# Mutations in an antibody Fv designed against a DUF3870 protein

The target is a DUF3870 domain-containing protein from Bacillota. The site combines helical surface with neighbouring loops and strand residues, and carries several acidic side chains.

Target sequence: MTQAPQSSKLGHRTATGVISVKYESAYFCGYAKLPSALPTTVTNSGLTLGLLLELETGTILDASVTLLSELAIKMVKSYVIGKNIVDDYESISQEVLYRHQGVAAKPIIKALTDIRRAYIEYMEKNSFFLRS

Starting Fv: VH: DVQLQESGPSLVKPSQTLSLTCSVTGDSITLYRWSWIRKFPGNRLEYMGFVLGKAITHYNPSLKSRISITRDTSKNQYYLDLNSVTTEDTATYYCANKGPEYWGQGTLVTVSA VL: DIVLTQSPATLSVTPGNSVSLSCRASQSVYRNLHWYQQKSHESPRLLIKYASTLQSGIPSRFSGSGSGTDFTLSINSVETEDFGMYFCQQSYGSIRTFGGGTKLEIK

Backbone model:
């Protein structure tokens, strides 16, 4: 059972008293090609996974994915929301491989890998914005 | 299968720097959060801090002026330096990955005159 | 720092009975609460992540519940290998903290 990200977590971080130039979260996305394996109405060969990350911790606050099925979108959100992009990368990847049977599993993992790399690089370049 | 092993002195005198090494096999230290945690006599655990990626570090505020966590990716090792130790720093020191998930065996460090 | 208060400090139980261990956070940690077991002469072992997710290799008699500030680790039909220390740990705050632990011992 998947729950939406808790908005109170963001609200507490964005309350008055936080320095206005400090960012608490940011959107990261990864792209991967989808195999064109089925004679369907889907002709788009790309998958975009988007994650809203809490910058200080790497917690995944929300997610989006460019899949057509509402159920597939719900499942992908359930794999990632509430987890940590760094600490839980392997367990998320294993959950996707086990539970997301179909052509999108490896593309989702590739996009996830790209997001993890982007997050670490962003934090290394932008640590000034996160210090108190 | 990742394995972590702590090494370093088991006895340190007050005012000296406690220096420990964590040797990691079975995975690259560039991929995860790599932490130091200590367990005091009386079974209290304290998360000391971590290193992540190339240069990201974060330390427990209670230790901030005394602690340094560094790494050497060519040796697949990361390190703890704790300056100006006192007898209150006597503890079993663990290295660990991720949140933490896998822990080393632990090494007892006694701070005694 | 987010303080985690575990109760009871010591819990004596006869094998075969069920127990519940409490962890209370000084502020909401949402579901970012994890449970560890440490037996004598061993390193801590992760049992439960994110309040309720049982880790691979952990017996199904262990379960976790809760969110926000109140969390419970339950052990159904305690076995002799279950005796030892149990710690909760939060990963919501900027620095991770542990509870003071509950010692599970034979009655």
């Amino acid at each position: 059972m998947t729950q939406a990200p808790q908005s109170s977590k963001l609200g507490h971080r964005t309350a008055t008293g936080v320095i206005s130039v400090k960012y608490e979260s940011a959107y990261f996305c990864g792209y991967a090609k989808l195999p064109s394996a089925l004679p369907t109405t889907v002709t788009n060969s790309g998958l975009t996974l988007g994650l809203l990350l809490e910058l200080e911790t790497g917690t995944i606050l929300d997610a989006s994915v460019t899949l057509l099925s509402e159920l597939a979108i719900k499942m992908v959100k359930s794999y990632v929301i509430g987890k940590n992009i760094v600490d839980d990368y392997e367990s998320i990847s294993q959950e996707v491989l086990y539970r997301h049977q179909g052509v999108a599993a490896k593309p989702i993992i590739k996009a996830l890998t790209d997001i993890r790399r982007a997050y670490i690089e962003y934090m290394e370049k932008n640590s000034f914005f996160l210090r108190s | 299968d990742v394995q972590l092993q702590e090494s370093g002195p088991s006895l340190v005198k007050p005012s000296q720097t406690l220096s420990l090494t964590c040797s990691v096999t079975g995975d690259s230290i560039t991929l995860y959060r790599w932490s130091w945690i200590r367990k005091f006599p009386g079974n209290r655990l304290e998360y000391m801090g971590f290193v992540l990626g190339k240069a990201i570090t974060h330390y427990n505020p209670s230790l901030k002026s005394r602690i340094s966590i560094t790494r050497d990716t060519s040796k697949n090792q990361y390190y703890l330096d704790l300056n100006s130790v006192t007898t209150e720093d006597t503890a079993t020191y663990y290295c660990a990955n991720k949140g933490p998930e896998y822990w080393g065996q632990g090494t007892l460090v006694t701070v005694s005159a | 720092d987010i303080v985690l208060t575990q109760s009871p400090a010591t819990l004596s139980v006869t094998p075969g009975n069920s127990v519940s261990l409490s962890c209370r956070a000084s502020q909401s940690v949402y579901r970012n609460l994890h449970w560890y077991q440490q037996k004598s002469h061993e390193s801590p072992r992760l049992l439960i992540k994110y309040a309720s997710t049982l880790q691979s290799g952990i017996p199904s008699r262990f379960s976790g519940s809760g969110s926000g500030t109140d969390f419970t680790l339950s052990i159904n039909s305690v076995e002799t290998e279950d005796f030892g220390m149990y710690f909760c740990q939060q990963s919501y705050g900027s620095i991770r903290t542990f509870g003071g632990g509950t010692k599970l011992e034979i009655k």

All structures and binding outcomes are computed from models of the complex, and none is measured. Numbering is sequential along each chain. Each variant is compared with the parent, the best design up to that point.

In the starting model, heavy-chain R33 and light-chain R96 form salt bridges with target D87, heavy-chain K98 with target E90, and light-chain K49 with target D88. Heavy-chain CDR-H2 rests against target V86, M123 and E124.

## Heavy-chain Y to D at position 32, I to T at 56, K to E at 98; light-chain Y to E at 30

If these four mutations are introduced, the predicted result is a large impairment of binding. In the parent, heavy-chain Y32 hydrogen-bonds to target E90, K98 pairs with the same glutamate, and I56 lies against target M123 and E124. Light-chain Y30 has no stable contact. The variant yields no reliable complex. Placing carboxylates beside E90 probably causes repulsion, although the individual effects are not separated.

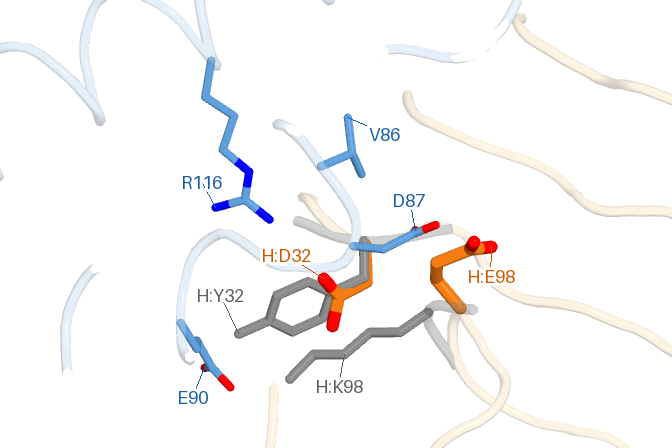
Heavy-chain Y to D at 32 and K to E at 98, overlaid on the parent's pose near target D87 and E90, with old side chains gray, new ones orange and target residues blue. Each close-up shows one of several predicted models, with close polar atoms joined by dashes; the text goes by what most predictions agree on, which may be fewer bonds.

## Heavy-chain R to D at position 33

As a result of this CDR-H1 mutation, predicted affinity decreases sharply. Heavy-chain R33 forms a salt bridge with target D87 and a hydrogen bond to the backbone of target T57. With aspartate, the model finds no dependable placement. The shorter, negative side chain can replace neither interaction and probably repels D87.

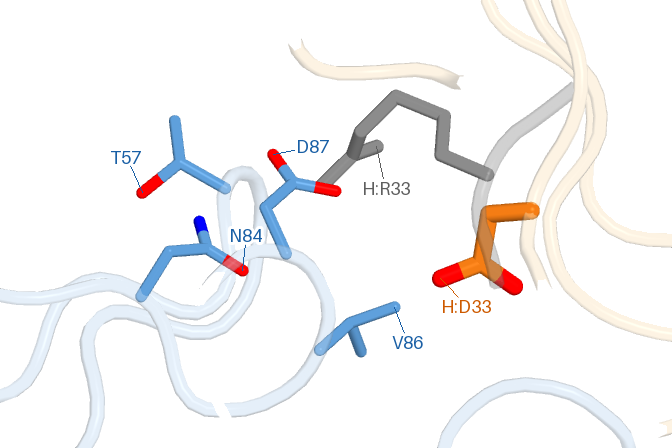
Heavy-chain R to D at 33, overlaid on the parent's pose near target T57 and D87.

## Heavy-chain L to R at position 31, R to D at 33

Here the two mutations greatly lower predicted binding. The parent has a backbone hydrogen bond from heavy-chain L31 to target R116, alongside the R33 contacts, while the variant has no reliable pose. Aspartate at 33 is enough to cause such a loss, so the result shows only that arginine at 31 does not compensate.

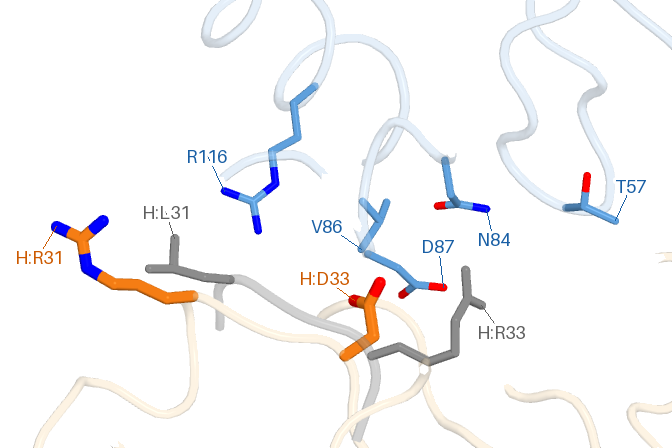
Heavy-chain L to R at 31 and R to D at 33, overlaid on the parent's pose near target D87 and R116.

## Heavy-chain H to R at position 58

The variant with arginine at this CDR-H2 position has higher predicted affinity than the parent, and it becomes the new parent. Heavy-chain H58 only grazes target E56, and R58 reaches just as lightly to target L130 and R131. Light-chain S94 now packs against E56. A small interface adjustment may be responsible, but these contacts explain little of the gain.

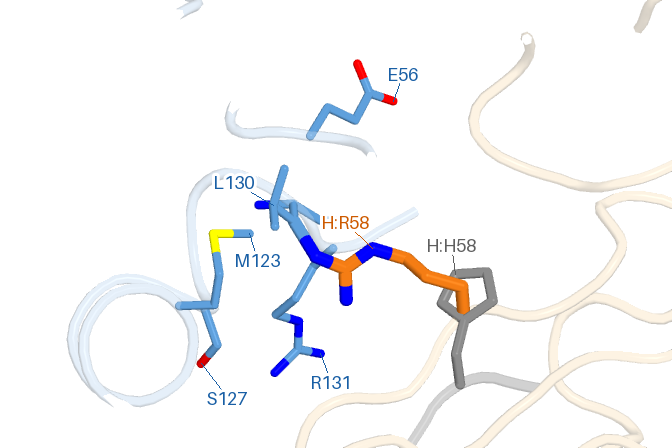
Heavy-chain H to R at 58, with target E56, S127, L130 and R131.

## Heavy-chain T to S at position 30, Y to P at 32, R to N at 33, L to I at 52

With these mutations in place, the binder is predicted to fall far below the parent. There, heavy-chain T30 skims target R116, Y32 hydrogen-bonds to target E90, R33 pairs with target D87 and L52 contacts target V86. The variant cannot be placed reliably. Losing the charge at 33 is a plausible cause, and proline may also distort CDR-H1.

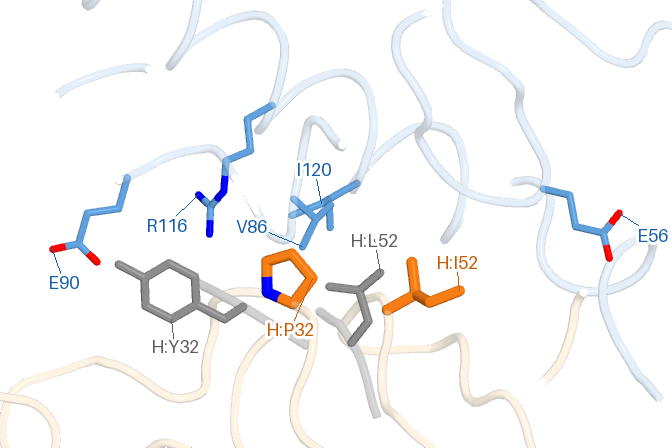
Heavy-chain Y to P at 32 and L to I at 52, overlaid on the parent's pose near target V86, E90 and I120.

## Heavy-chain Y to K at position 32, R to P at 33, K to R at 54; light-chain Y to A at 30

If this set is introduced, modelled binding is strongly impaired. The Fv adopts a different pose. Heavy-chain position 32 loses target E90, and P33 lies against target S127, whereas R33 pairs with target D87. Heavy-chain position 54 leaves target E124 for a salt bridge with D87 and a backbone hydrogen bond with target E56. Light-chain position 30 loses its faint contact with the target's N-terminus. A salt bridge to D87 from elsewhere apparently does not make up for the original arrangement.

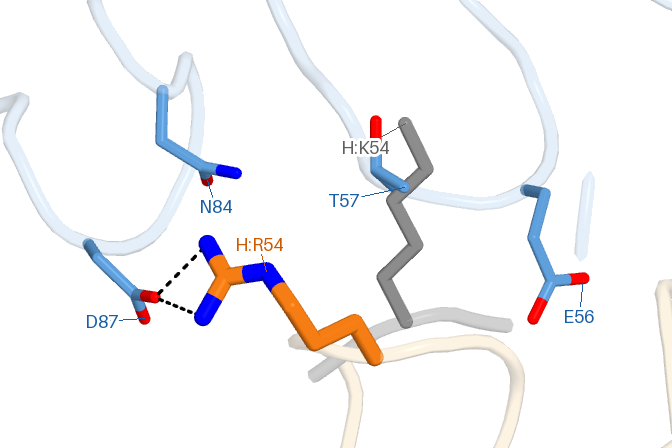
Heavy-chain K to R at 54 near target E56 and D87, with the parent overlaid on the variant's pose.

## Heavy-chain R to W at position 33, G to L at 99; light-chain Y to E at 50, S to D at 94

As a result of these mutations, computed affinity drops steeply. In the parent, heavy-chain R33 pairs with target D87 and G99 sits just beside it. Light-chain Y50 contacts target K83 and D88, and S94 contacts target E56. No convincing complex forms for the variant. It removes a positive charge and puts carboxylates near D88 and E56, any of which could disfavor this acidic surface.

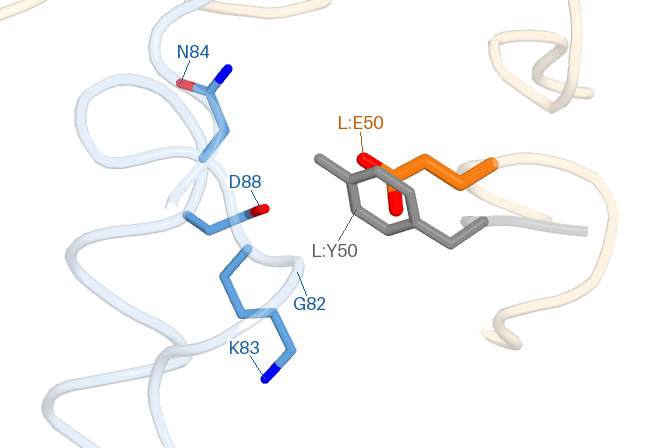
Light-chain Y to E at 50, with target K83 and D88.

## Heavy-chain I to F at position 56; light-chain S to A at 94

Here the pair greatly raises predicted binding, and both mutations are carried forward. Heavy-chain I56 packs against target M123 and E124, whereas F56 covers M123 and S127. Light-chain A94 keeps only a marginal contact with target E56, against which serine packs.

Nearby, heavy-chain L52 gains target I120, and R33 and R58 hydrogen-bond to the backbones of target T57 and S127, respectively. Heavy-chain L31 loses its hydrogen bond to target R116. The broad aromatic ring may seat CDR-H2 better on the helix, but neither mutation is tested alone.

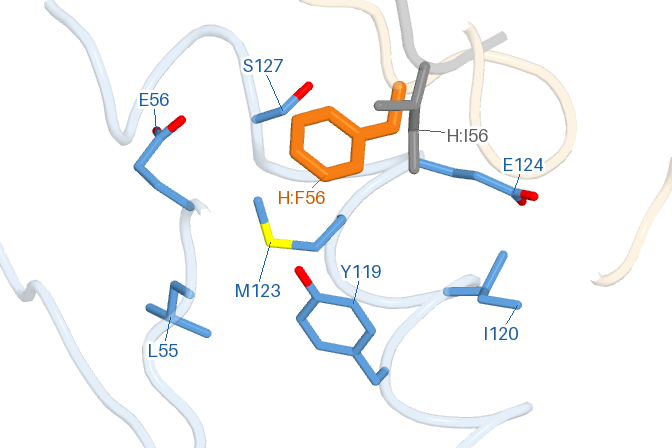
Heavy-chain I to F at 56, with target I120, M123, E124 and S127.

## Heavy-chain A to R at position 55

The variant with arginine at 55 matches the parent in predicted affinity and is not retained. Both side chains only brush target E124 and S127. The added charge forms no salt bridge with E124, which may explain its lack of effect.

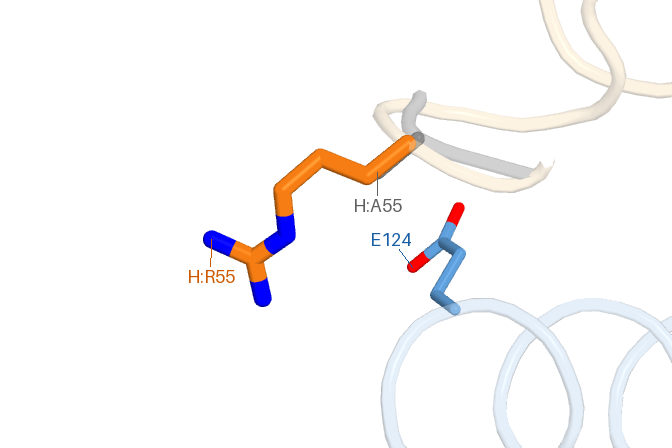
Heavy-chain A to R at 55, with target E124.

## Light-chain R to L at position 31, Y to M at 50

With these two mutations in place, the binder is predicted to underperform the parent. Light-chain R31 contacts target T2, and leucine does not. Light-chain Y50 packs against target K83 and D88 and hydrogen-bonds to D88, whereas methionine merely grazes target G82. Loss of the ring and its hydroxyl is a likely cause, although position 31 may contribute.

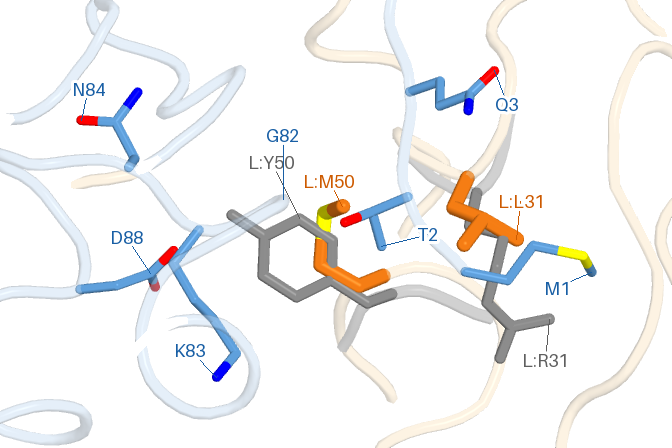
Light-chain Y to M at 50 and R to L at 31, with target T2, G82, K83 and D88.

## Heavy-chain K to G at position 54, K to R at 98

If both mutations are introduced, predicted binding is essentially unchanged, and the parent stays. Heavy-chain G54 loses the packing against target E124 but keeps the backbone hydrogen bond, which needs no side chain. Heavy-chain R98, like lysine, lies against target D87 and pairs with target E90.

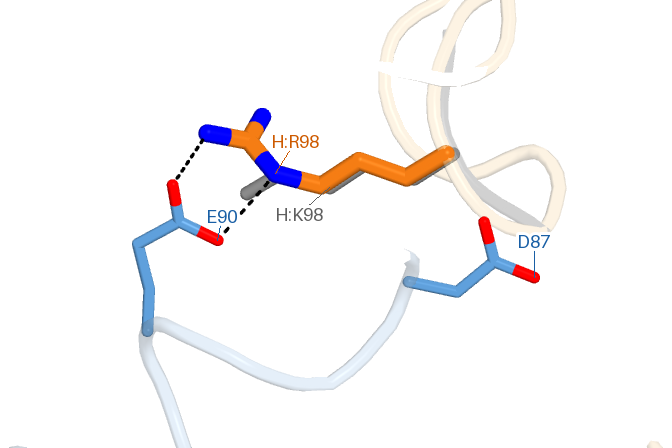
Heavy-chain K to R at 98, with target D87 and E90.

## Heavy-chain Y to L at position 32, R to S at 58; light-chain Y to H at 30, G to V at 93

After these mutations, predicted affinity holds, and the parent is kept. Heavy-chain L32 gives up target E90 for slight contact with target V86 and R116. Heavy-chain S58 loses the salt bridge to target E56, the hydrogen bond to target S127 and the contact with target R131. Light-chain H30 loses target Q3 and P5, while position 93 still only skims target T57. These lost contacts appear dispensable in this parent, perhaps partly because removing R58 also relieves repulsion from R131.

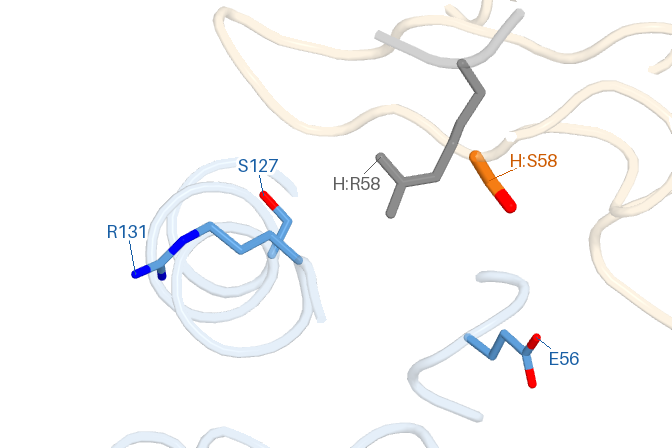
Heavy-chain R to S at 58, with target E56, S127 and R131.

## Heavy-chain K to R at position 98

Here the CDR-H3 mutation alone keeps modelled binding steady and is not retained. Arginine preserves the packing against target D87 and the salt bridge with target E90. Either long, positive side chain appears to suit the position.

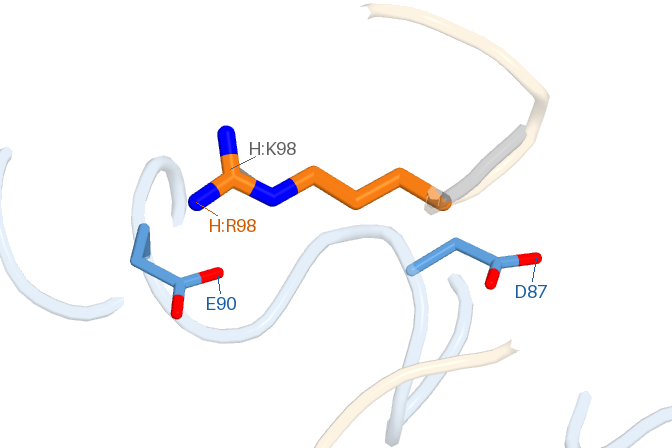
Heavy-chain K to R at 98, with target D87 and E90.

## Heavy-chain G to S at position 53

The serine variant is level with the parent in predicted affinity and is set aside. Heavy-chain G53 lightly touches target I120 and E124, whereas serine packs against E124 and hydrogen-bonds to it. Heavy-chain L31 and A55 gain backbone hydrogen bonds to target R116 and E124, respectively, and F56 gains target Y119. However, heavy-chain F56 and R58 lose their interactions with target S127, and K54 no longer packs against E124. Gains and losses appear to cancel.

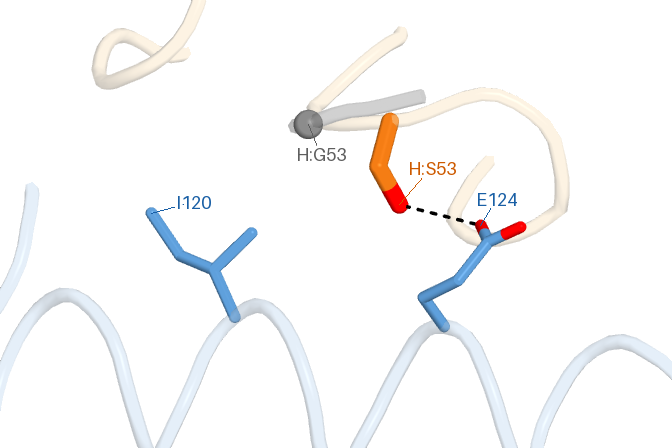
Heavy-chain G to S at 53, with target I120 and E124.

## Heavy-chain K to L at position 54, R to G at 58; light-chain Y to N at 30, Y to R at 92

With these mutations in place, the binder is predicted to match the parent, which is kept. Heavy-chain L54 preserves the contacts with target E124, while G58 loses those with target E56, S127 and R131. Light-chain N30 loses target Q3 and P5, and position 92 exchanges packing against P5 for a salt bridge with target E54. That bridge may offset the losses, or all these contacts may matter little.

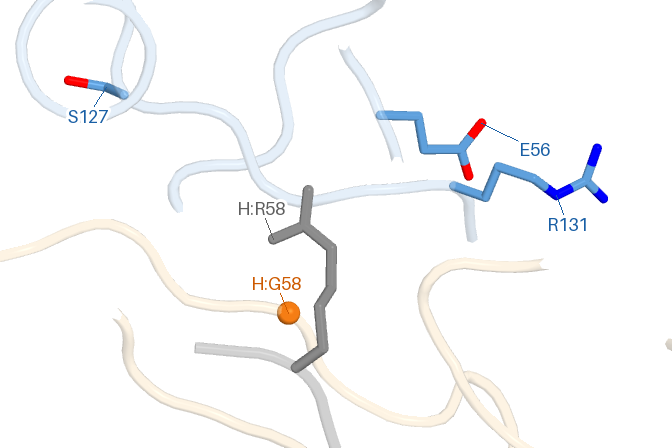
Heavy-chain R to G at 58, with target E56, S127 and R131.

## Heavy-chain D to Y at position 27

If tyrosine is introduced here, no change in binding is predicted, and the parent stays. Heavy-chain D27 lies near the like-charged target E90, and tyrosine hydrogen-bonds to that glutamate instead. The exchange looks favorable, so the contacts do not explain the neutral outcome.

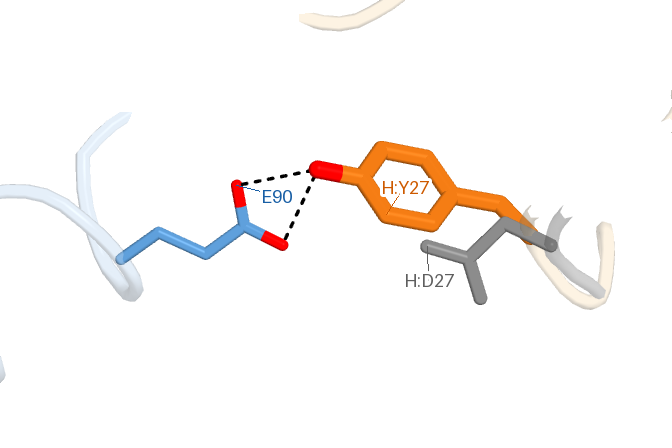
Heavy-chain D to Y at 27, with target E90.

## Heavy-chain W to H at position 34, A to R at 55, K to R at 98; light-chain Y to R at 92

As a result of these mutations, predicted affinity increases, and all four are carried forward. Heavy-chain R55 packs against target E124 and hydrogen-bonds to its backbone, where alanine makes only slight contact. Heavy-chain R98 keeps the salt bridge with target E90 but stops packing against target D87. Light-chain R92 trades target P5 for a salt bridge with target E54. Elsewhere, heavy-chain L31 regains its hydrogen bond to target R116, and Y32 loses E90.

Heavy-chain position 34 has no stable target contact with either residue, so any effect is probably indirect. The arginines at 55 and 98 are each neutral alone, and the one at 92 appears in a neutral variant, so no single mutation can be credited.

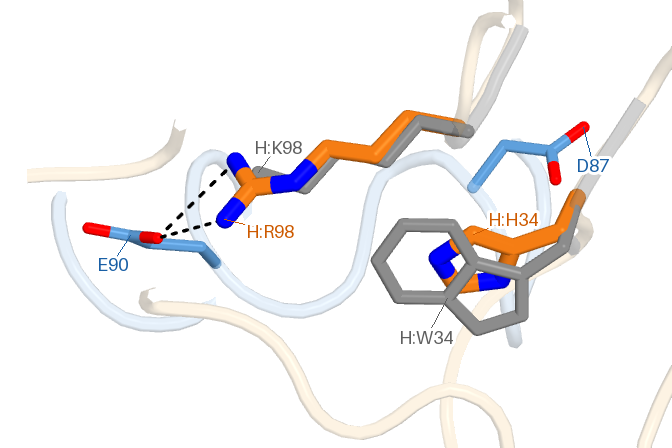
Heavy-chain K to R at 98 and W to H at 34, with target D87 and E90.

## The resulting design and what the predictions favor

This last variant is the best overall, with a confidently modelled interface and far better predicted binding than the starting Fv.

Final Fv: VH: DVQLQESGPSLVKPSQTLSLTCSVTGDSITLYRHSWIRKFPGNRLEYMGFVLGKRFTRYNPSLKSRISITRDTSKNQYYLDLNSVTTEDTATYYCANRGPEYWGQGTLVTVSA VL: DIVLTQSPATLSVTPGNSVSLSCRASQSVYRNLHWYQQKSHESPRLLIKYASTLQSGIPSRFSGSGSGTDFTLSINSVETEDFGMYFCQQSRGAIRTFGGGTKLEIK

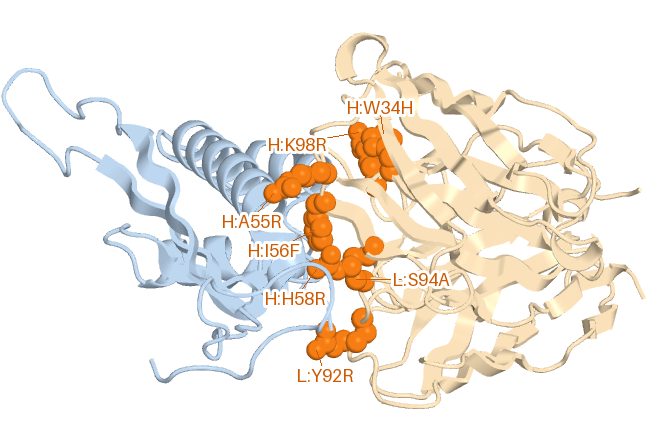
The final complex, with the target pale blue, the binder pale orange and side chains that differ from the start as orange spheres.

The predictions favor positive side chains facing the target's acidic residues. The clearest case is heavy-chain R33 at target D87, since every variant that replaces it fares far worse. Heavy-chain 98 accepts lysine or arginine opposite target E90. Light-chain K49 and R96 pair with target D88 and D87 but are not varied, and light-chain R92 reaches target E54.

The models also favor aromatic residues at heavy-chain 56, over target M123 and S127, and at light-chain 50, beside target K83 and D88, although both inferences rest on paired mutations. Heavy-chain L52 supplies hydrophobic packing against target V86 and I120. Heavy-chain 54 is permissive, as is 58 in the later parent despite its earlier gain from arginine.

The predictions disfavor losing heavy-chain R33 and, less certainly, replacing light-chain Y50 or adding carboxylates beside target D88 and E90.